# Computed interface determinants of a 65-residue minibinder against a ribokinase-like protein

## The two chains

The target is ribokinase-like isoform X1 from the Colorado potato beetle, *Leptinotarsa decemlineata*, and the sequence used may be one domain of it.

Target sequence: MSHSEIVVVGSCMIDFVSYAPRLPNVGETIHGKEFVTNFGGKGANQCVAAAKLGGKTALVARVGDDVWGPKYVHNLNKEQVNTQNIKSTDNTSTGVAQIIVSEKGENQIVIVAGANGKLSVEDVEEAQNSITNAKVLVVQLETSEQVAIRAIQFCRGRR

Starting binder sequence: MKIILVFLLKKDIKKEKEILKFAQKDGQFGLSEIKFEDIEDGIIAEYIDLRYQEPVKIYLIYLED

Folding the sequences together gives this model.
């Protein structure tokens, strides 16, 4: 029986990045130069980084039941992140960040939490064993305060 | 600015620092140089996510019994 050393309670986001010569003004339509999609979210990114260093990581999160949900989980599995506590969320899109980056490096970001907003205390409770046996707990404030508090309580209760 | 809370359940924070430095050194995900500041109950790490020019502050906090 092997538990993950690093457990992240956090977000899965798809970053939709448009590169443009400048940021558009209100009401304006401009042409961009490149469009890129990335598997984002700070929680998931930390899990992937730790896994690349050979760490045993797990992510507690929610994805949508859209086309991106399964793709996200597949990517995490390829990166050796434990995904047993990642749930698909009915009738909900995976979280997205709409990002415009100018040639000067300026940005505008619109975040729609999507499934990340559905991450619940119950999800954390179902992940209790993973959380309490970890050496490091990472909690992202992009989730709710109640979720963060519950995860911390499990760590205190283990003592 | 993004704020991340990291709670260290075992007193071994070197692994978290190494993970952050690896992400920077893996280079293609682009973090600025990470600045660490010791505080009473932990460490603050600050950097910029260079892909999106987004400042990030991470509070690494020791949990006591």
């Amino acid at each position: 029986m092997s538990h993950s050393e690093i457990v992240v309670v956090g977000s899965c986001m798809i970053d939709f990045v448009s590169y443009a010569p400048r940021l558009p003004n209100v009401g304006e339509t401009i042409h961009g130069k490149e469009f890129v999609t990335n598997f984002g979210g700070k929680g998931a990114n930390q899990c992937v980084a730790a896994a690349k260093l050979g760490g045993k990581t797990a992510l507690v999160a929610r994805v949508g039941d859209d086309v991106w949900g399964p793709k996200y989980v597949h990517n995490l599995n390829k990166e050796q992140v434990n995904t047993q506590n990642i749930k698909s969320t009915d009738n909900t899109s995976t979280g997205v960040a709409q990002i415009i980056v100018s040639e000067k490096g300026e940005n505008q970001i619109v975040i729609v939490a999507g499934a990340n907003g559905k991450l619940s205390v119950e999800d954390v409770e179902e992940a209790q064993n993973s959380i309490t046996n970890a050496k490091v707990l990472v909690v992202q404030l992009e989730t709710s305060e109640q979720v963060a508090i519950r995860a911390i309580q499990f760590c205190r209760g283990r003592r | 600015m993004k704020i991340i809370l990291v709670f260290l359940l075992k007193k071994d924070i070197k692994k978290e620092k190494e993970i952050l430095k690896f992400a920077q050194k893996d280079g293609q995900f682009g973090l600025s140089e990470i600045k660490f500041e010791d505080i009473e109950d932990g460490i603050i790490a600050e950097y910029i996510d260079l892909r999106y020019q987004e400042p990030v502050k991470i509070y690494l906090i020791y949990l006591e019994d």

## The site on the target

The surface considered here mixes greasy and polar ground. One target helix offers K42, N45 and Q46, then A49, A50 and L53. Beside it, target strands supply I6 and the run V136 to V139, continuing into L141 and E142. A further patch holds D15, V17, I99, G105, N107 and I109, while C155, R156 and R159 lie toward the end of the chain.

Everything said here about structure and binding is inferred by computation; none of it has been observed in an experiment. Each trial is compared with the baseline, the best design so far.

## Strand 3 and the loop after helix 1

Trial 1 makes the swap D49E in strand 3 of the binder. In the starting design, the model finds no placement on the target that it trusts, so D49 has no contacts that can be relied on. The swap is disfavored by the calculation, and the baseline stays as it is. E49 has no trusted placement either. Glutamate keeps the negative charge and is only one carbon longer, so the contacts do not explain the drop.

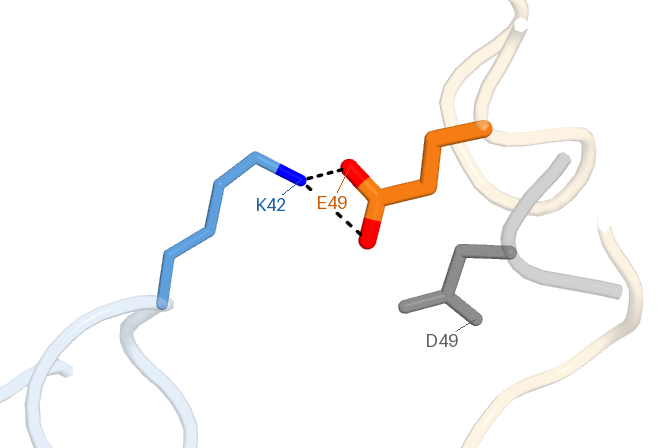
Binder swap D49E near target K42, with the old side chain in gray, the new one in orange and the target's residue in blue. In every panel, a dashed line is a polar contact in that particular model; the text counts only contacts that most of the models share.

Trial 2 makes the swap G27P in the loop after helix 1, where G27 likewise has no reliable contacts. Predicted affinity is essentially unchanged, and the baseline is kept. P27 still has no dependable position against the target, which leaves nothing in the interface to interpret.

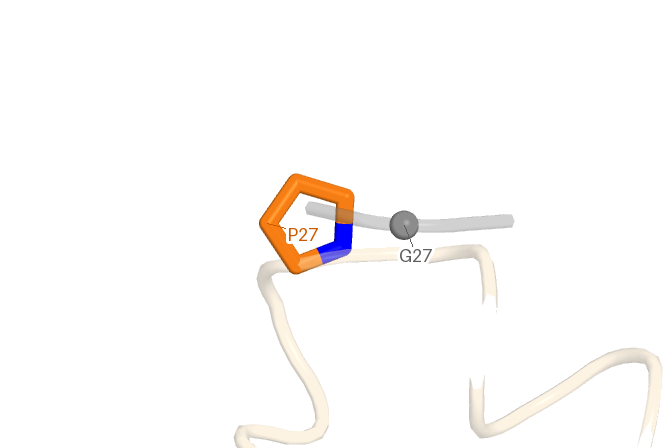
Binder swap G27P, with no target residue close enough to be drawn.

## Strand 1 and helix 1

Trial 3 pairs L8G, at the end of strand 1, with F22K, in helix 1. Neither old residue has a trusted contact. The pair is strongly favored by the calculation and becomes the new baseline. The model now settles on a definite placement, in which G8 makes only slight contact with target K135 and K22 lies against target L53. The long carbon chain of lysine can plausibly rest on a leucine while its charge stays near water. The two swaps come together, so their shares cannot be separated.

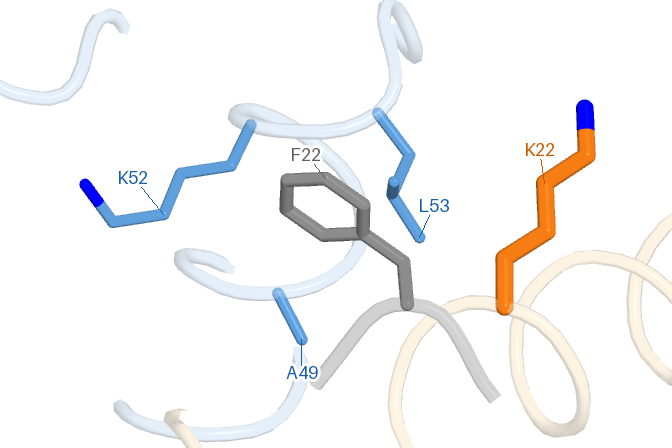
Binder swap F22K near target residues A49, K52 and L53.

## Helix 1 and the Y52 loop

Trial 4 makes the swap E16S in helix 1. In the baseline, E16 hydrogen-bonds to target Q46. By the model, the variant is far less likely to bind, so E16 stays. The trusted placement is lost, and S16 has no reliable contact. Serine is polar but much shorter, and may not reach Q46.

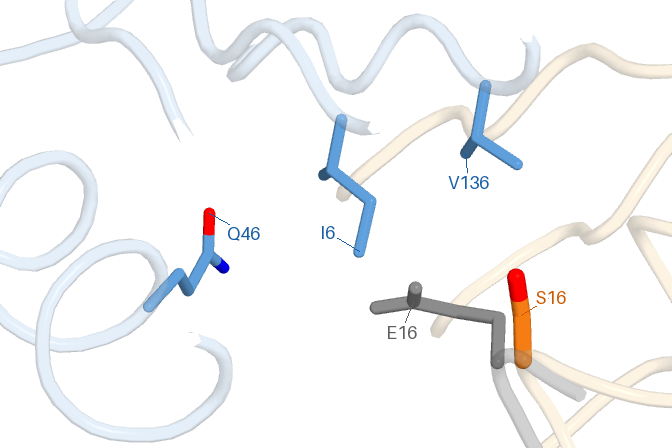
Binder swap E16S near target residues I6, Q46 and V136.

Trial 5 combines A23V in helix 1 with Y52R in the loop before strand 4. A23 lightly touches target A49 and L53, whereas Y52 hydrogen-bonds to target D15 and lies against D15, I99 and I109. The pair is predicted to impair binding severely, and the baseline is unchanged. Neither new residue keeps a dependable contact. Arginine lacks the aromatic ring that tyrosine sets against the isoleucines, which may contribute, though A23V could also share the blame.

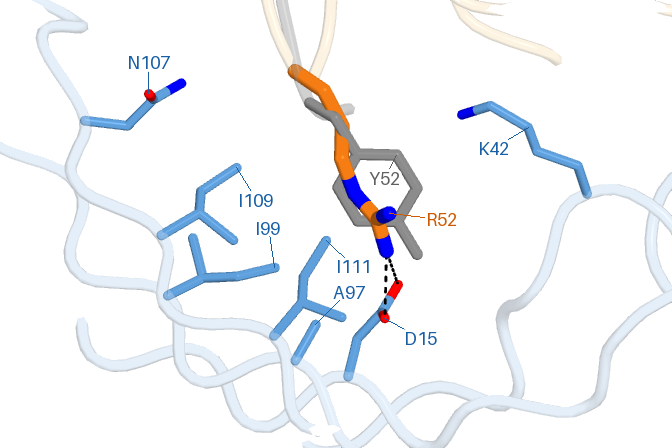
Binder swap Y52R near target residues D15, K42, A97, I99, N107, I109 and I111.

## From strand 1 to strand 3

Trial 6 combines L5D in strand 1 with L9Q in the loop that follows. L5 pairs backbone to backbone with target V139 and packs its side chain on target L141; L9 only grazes target K135. Predicted affinity is much lower, and both leucines remain. No trusted placement survives. A charged aspartate is a poor match for L141, a likely part of the problem, but the pair does not isolate it.

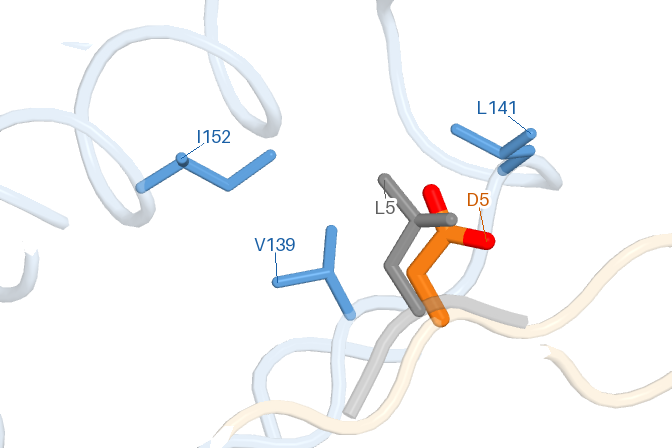
Binder swap L5D near target residues V139, L141 and I152.

Trial 7 joins the same L9Q to E16L in helix 1. As before, L9 has its marginal contact with target K135, and E16 its hydrogen bond to target Q46. The calculation strongly disfavors this pair, which is not carried forward. Both new residues are left without a reliable position. Leucine cannot hydrogen-bond to Q46 through its side chain, a possible cause, but the contribution of L9Q is unknown.

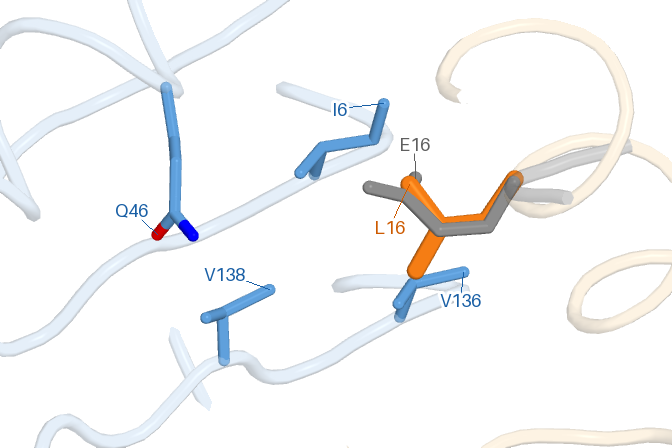
Binder swap E16L near target residues I6, Q46, V136 and V138.

Trial 8 combines F29M, in the loop after helix 1, with D49R in strand 3. F29 packs on target A49 and K52, and D49 forms a salt bridge with target K42. The double variant is, by the model, far less likely to bind, and the baseline stands. Its placement is no longer trusted. Arginine would set a positive charge where D49 had met a lysine with a negative one, a plausible source of trouble, although the effect of F29M is not separated from it.

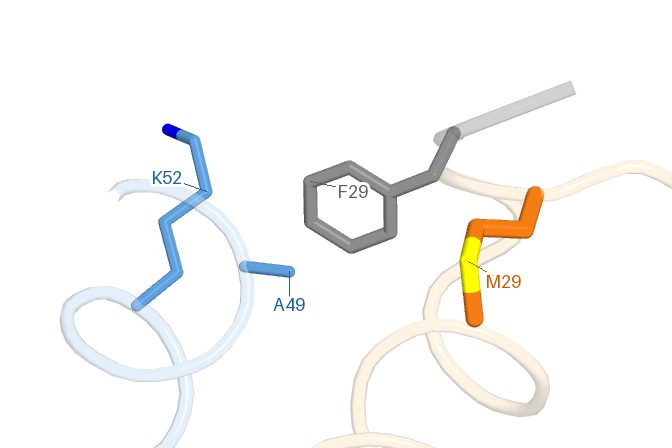
Binder swap F29M near target residues A49 and K52, with the variant laid onto the earlier design's pose.

## Helix 1, the C-terminal loop and strand 4

Trial 9 makes the swap E16Y, replacing the glutamate that hydrogen-bonds to target Q46. It is predicted to improve binding by a clear margin, and Y16 joins the baseline. The hydrogen bond to Q46 is still there, and Y16 also packs on target I6, V136 and V138. Elsewhere, binder Q28 gains a contact with target A49. Tyrosine probably helps because it brings a large aromatic surface to greasy residues while keeping a polar group for Q46.

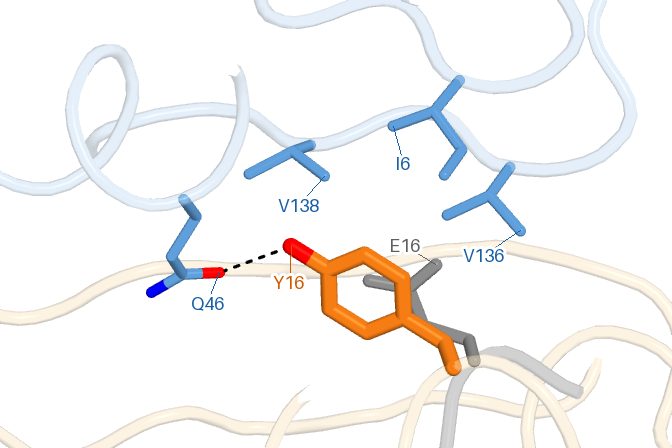
Binder swap E16Y near target residues I6, Q46, V136 and V138.

Trial 10 makes the swap E64D in the loop near the binder's C-terminus, where the backbone of E64 hydrogen-bonds to target R159. The model sees practically no difference, and E64 is retained. D64 makes only a faint contact with R159. The two side chains carry the same charge, which may be why so little changes.

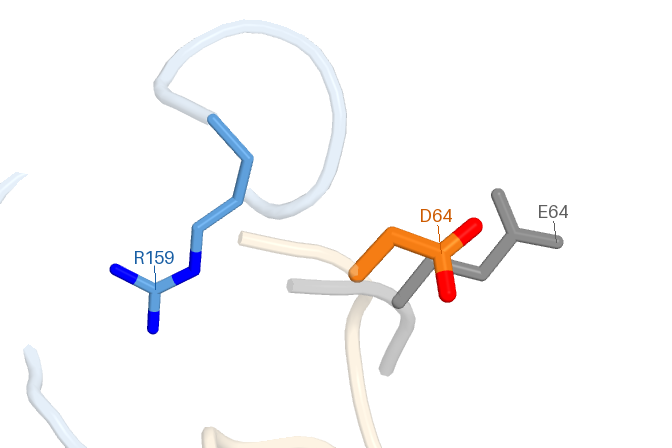
Binder swap E64D near target R159.

Trial 11 combines Y16N in helix 1 with Q53I in strand 4. Y16 covers target I6, V136 and V138 and hydrogen-bonds to Q46; Q53 packs on target G105, and its backbone hydrogen-bonds to N107. The pair is heavily disfavored by the calculation, and the baseline holds. Neither new residue has a trusted contact. Asparagine is polar but too small to replace the tyrosine ring, which may matter here, with the part played by Q53I left open.

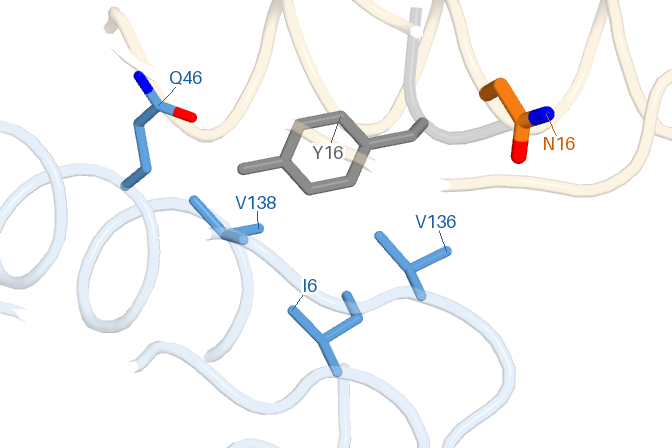
Binder swap Y16N near target residues I6, Q46, V136 and V138, with the variant laid onto the earlier design's pose.

## The two ends of strand 1

Trial 12 makes the swap K2I at the start of strand 1. K2 packs on target K42 and forms a salt bridge with target E142. Predicted affinity barely moves, and K2 stays. I2 still packs on K42 but gives up the salt bridge. Removing a positive charge from beside K42 may offset that loss.

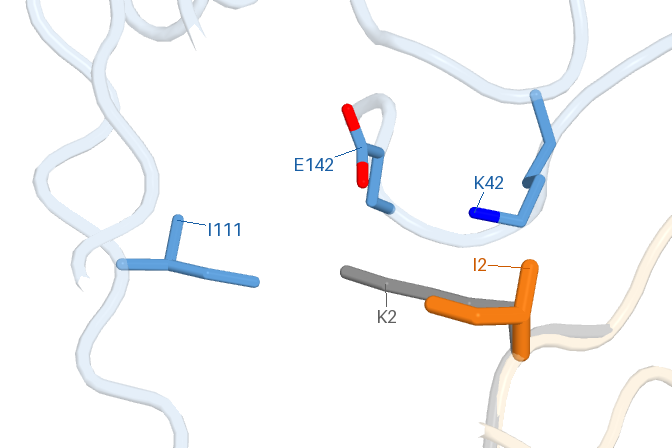
Binder swap K2I near target residues K42, I111 and E142.

Trial 13 makes the swap F7M near the other end of the strand. F7 pairs backbone to backbone with target L137 and packs on L137 and I152. The variant is predicted to bind about as well as the baseline, which is left alone. M7 keeps the backbone pairing and the contact with I152, though not the packing on L137, and binder R51 gains a salt bridge with target D15. Methionine is also large and greasy, which fits the small effect.

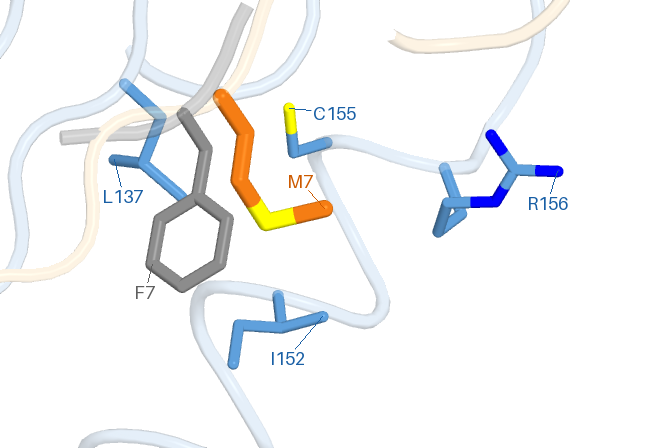
Binder swap F7M near target residues L137, I152, C155 and R156.

## Strand 4 and helix 1

Trial 14 makes the swap Q53E in strand 4, where Q53 packs on target G105 and its backbone hydrogen-bonds to N107. The calculation favors neither version, so Q53 remains. E53 packs on N107 instead, without the backbone hydrogen bond or the G105 contact. Glutamate is close to glutamine in size, which may soften the change.

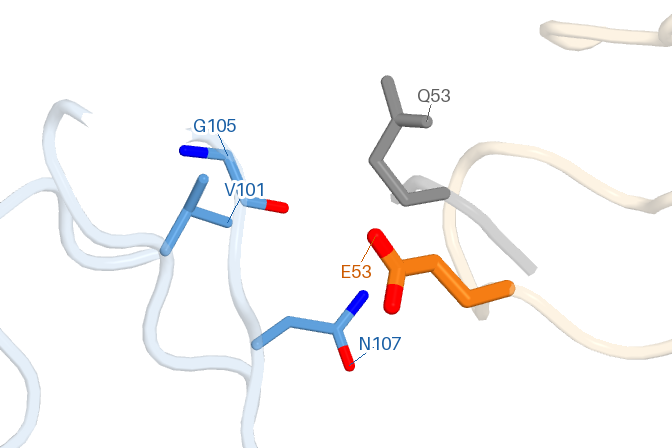
Binder swap Q53E near target residues V101, G105 and N107.

Trial 15 combines E54F and I58W, both in strand 4. E54 forms a salt bridge with target K42 and packs on I109, while I58 just brushes target Q46. The pair is predicted to weaken binding greatly, and neither swap is kept. F54 has little contact with K42, although W58 does pack on Q46. Contacts are also lost between Q28 and A49, F29 and V48, and D49 and K42. Phenylalanine cannot answer the charge of K42 as glutamate does, a likely factor, but I58W may contribute too.

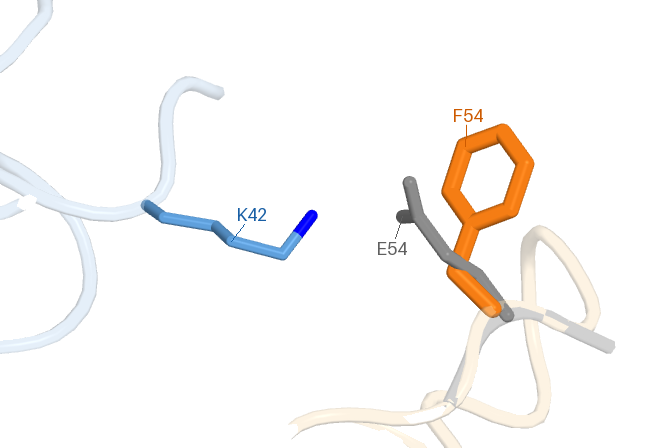
Binder swap E54F near target K42, with the old binder laid onto the new pose.

Trial 16 makes the swap Y16T in helix 1, at the tyrosine that packs on target I6, V136 and V138 and hydrogen-bonds to Q46. By the model, the variant is far less likely to bind, and Y16 stays. T16 has no trusted contact. Threonine retains a hydroxyl group but is small and has no ring, so it probably cannot cover the same greasy surface.

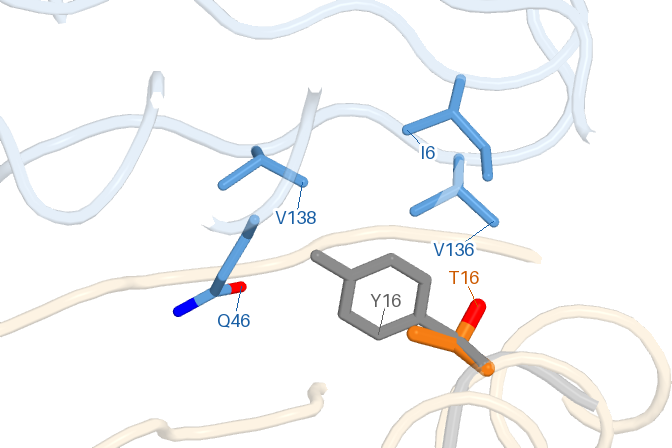
Binder swap Y16T near target residues I6, Q46, V136 and V138, with the variant laid onto the earlier design's pose.

## The resulting interface

The best design overall is the starting sequence with L8G, F22K and E16Y, and the calculation favors it over the start by a large margin.

Final binder sequence: MKIILVFGLKKDIKKYKEILKKAQKDGQFGLSEIKFEDIEDGIIAEYIDLRYQEPVKIYLIYLED

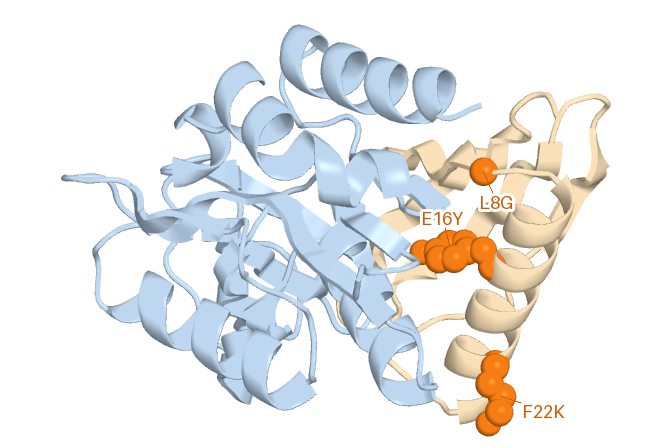
The whole final complex, with the target in pale blue, the binder in pale orange and the side chains that differ from the start as orange spheres.

## What this target wants from a binder

The predictions favor a large aromatic residue with a polar group at binder position 16, facing target I6, V136, V138 and Q46. Tyrosine does best there and glutamate is workable, while serine and threonine each fail alone. Asparagine and leucine also fare badly, but only in company with other swaps.

Around target K42, the model places acidic side chains, D49 and E54. Putting arginine at 49 or phenylalanine at 54 looks unwise, though each was tried only alongside a second swap.

Strand 1 of the binder lines up with the target's 137 to 141 stretch through backbone pairing at I3, L5 and F7. Position 5 seems to call for a greasy side chain, and aspartate is best avoided, with the caveat that L9Q accompanied it. Position 7 accepts phenylalanine or methionine, and position 2 lysine or isoleucine.

Y52 reaches D15, N38, V17 and I99 on the target, so an aromatic residue with a polar group is the safer choice there; the case against arginine is clouded by A23V. F29 covers N45, V48 and A49, and a large greasy residue suits that spot, although methionine was tested only together with D49R. Positions 53 and 64 tolerate exchange between similar polar or acidic residues, which makes them gentler places to vary.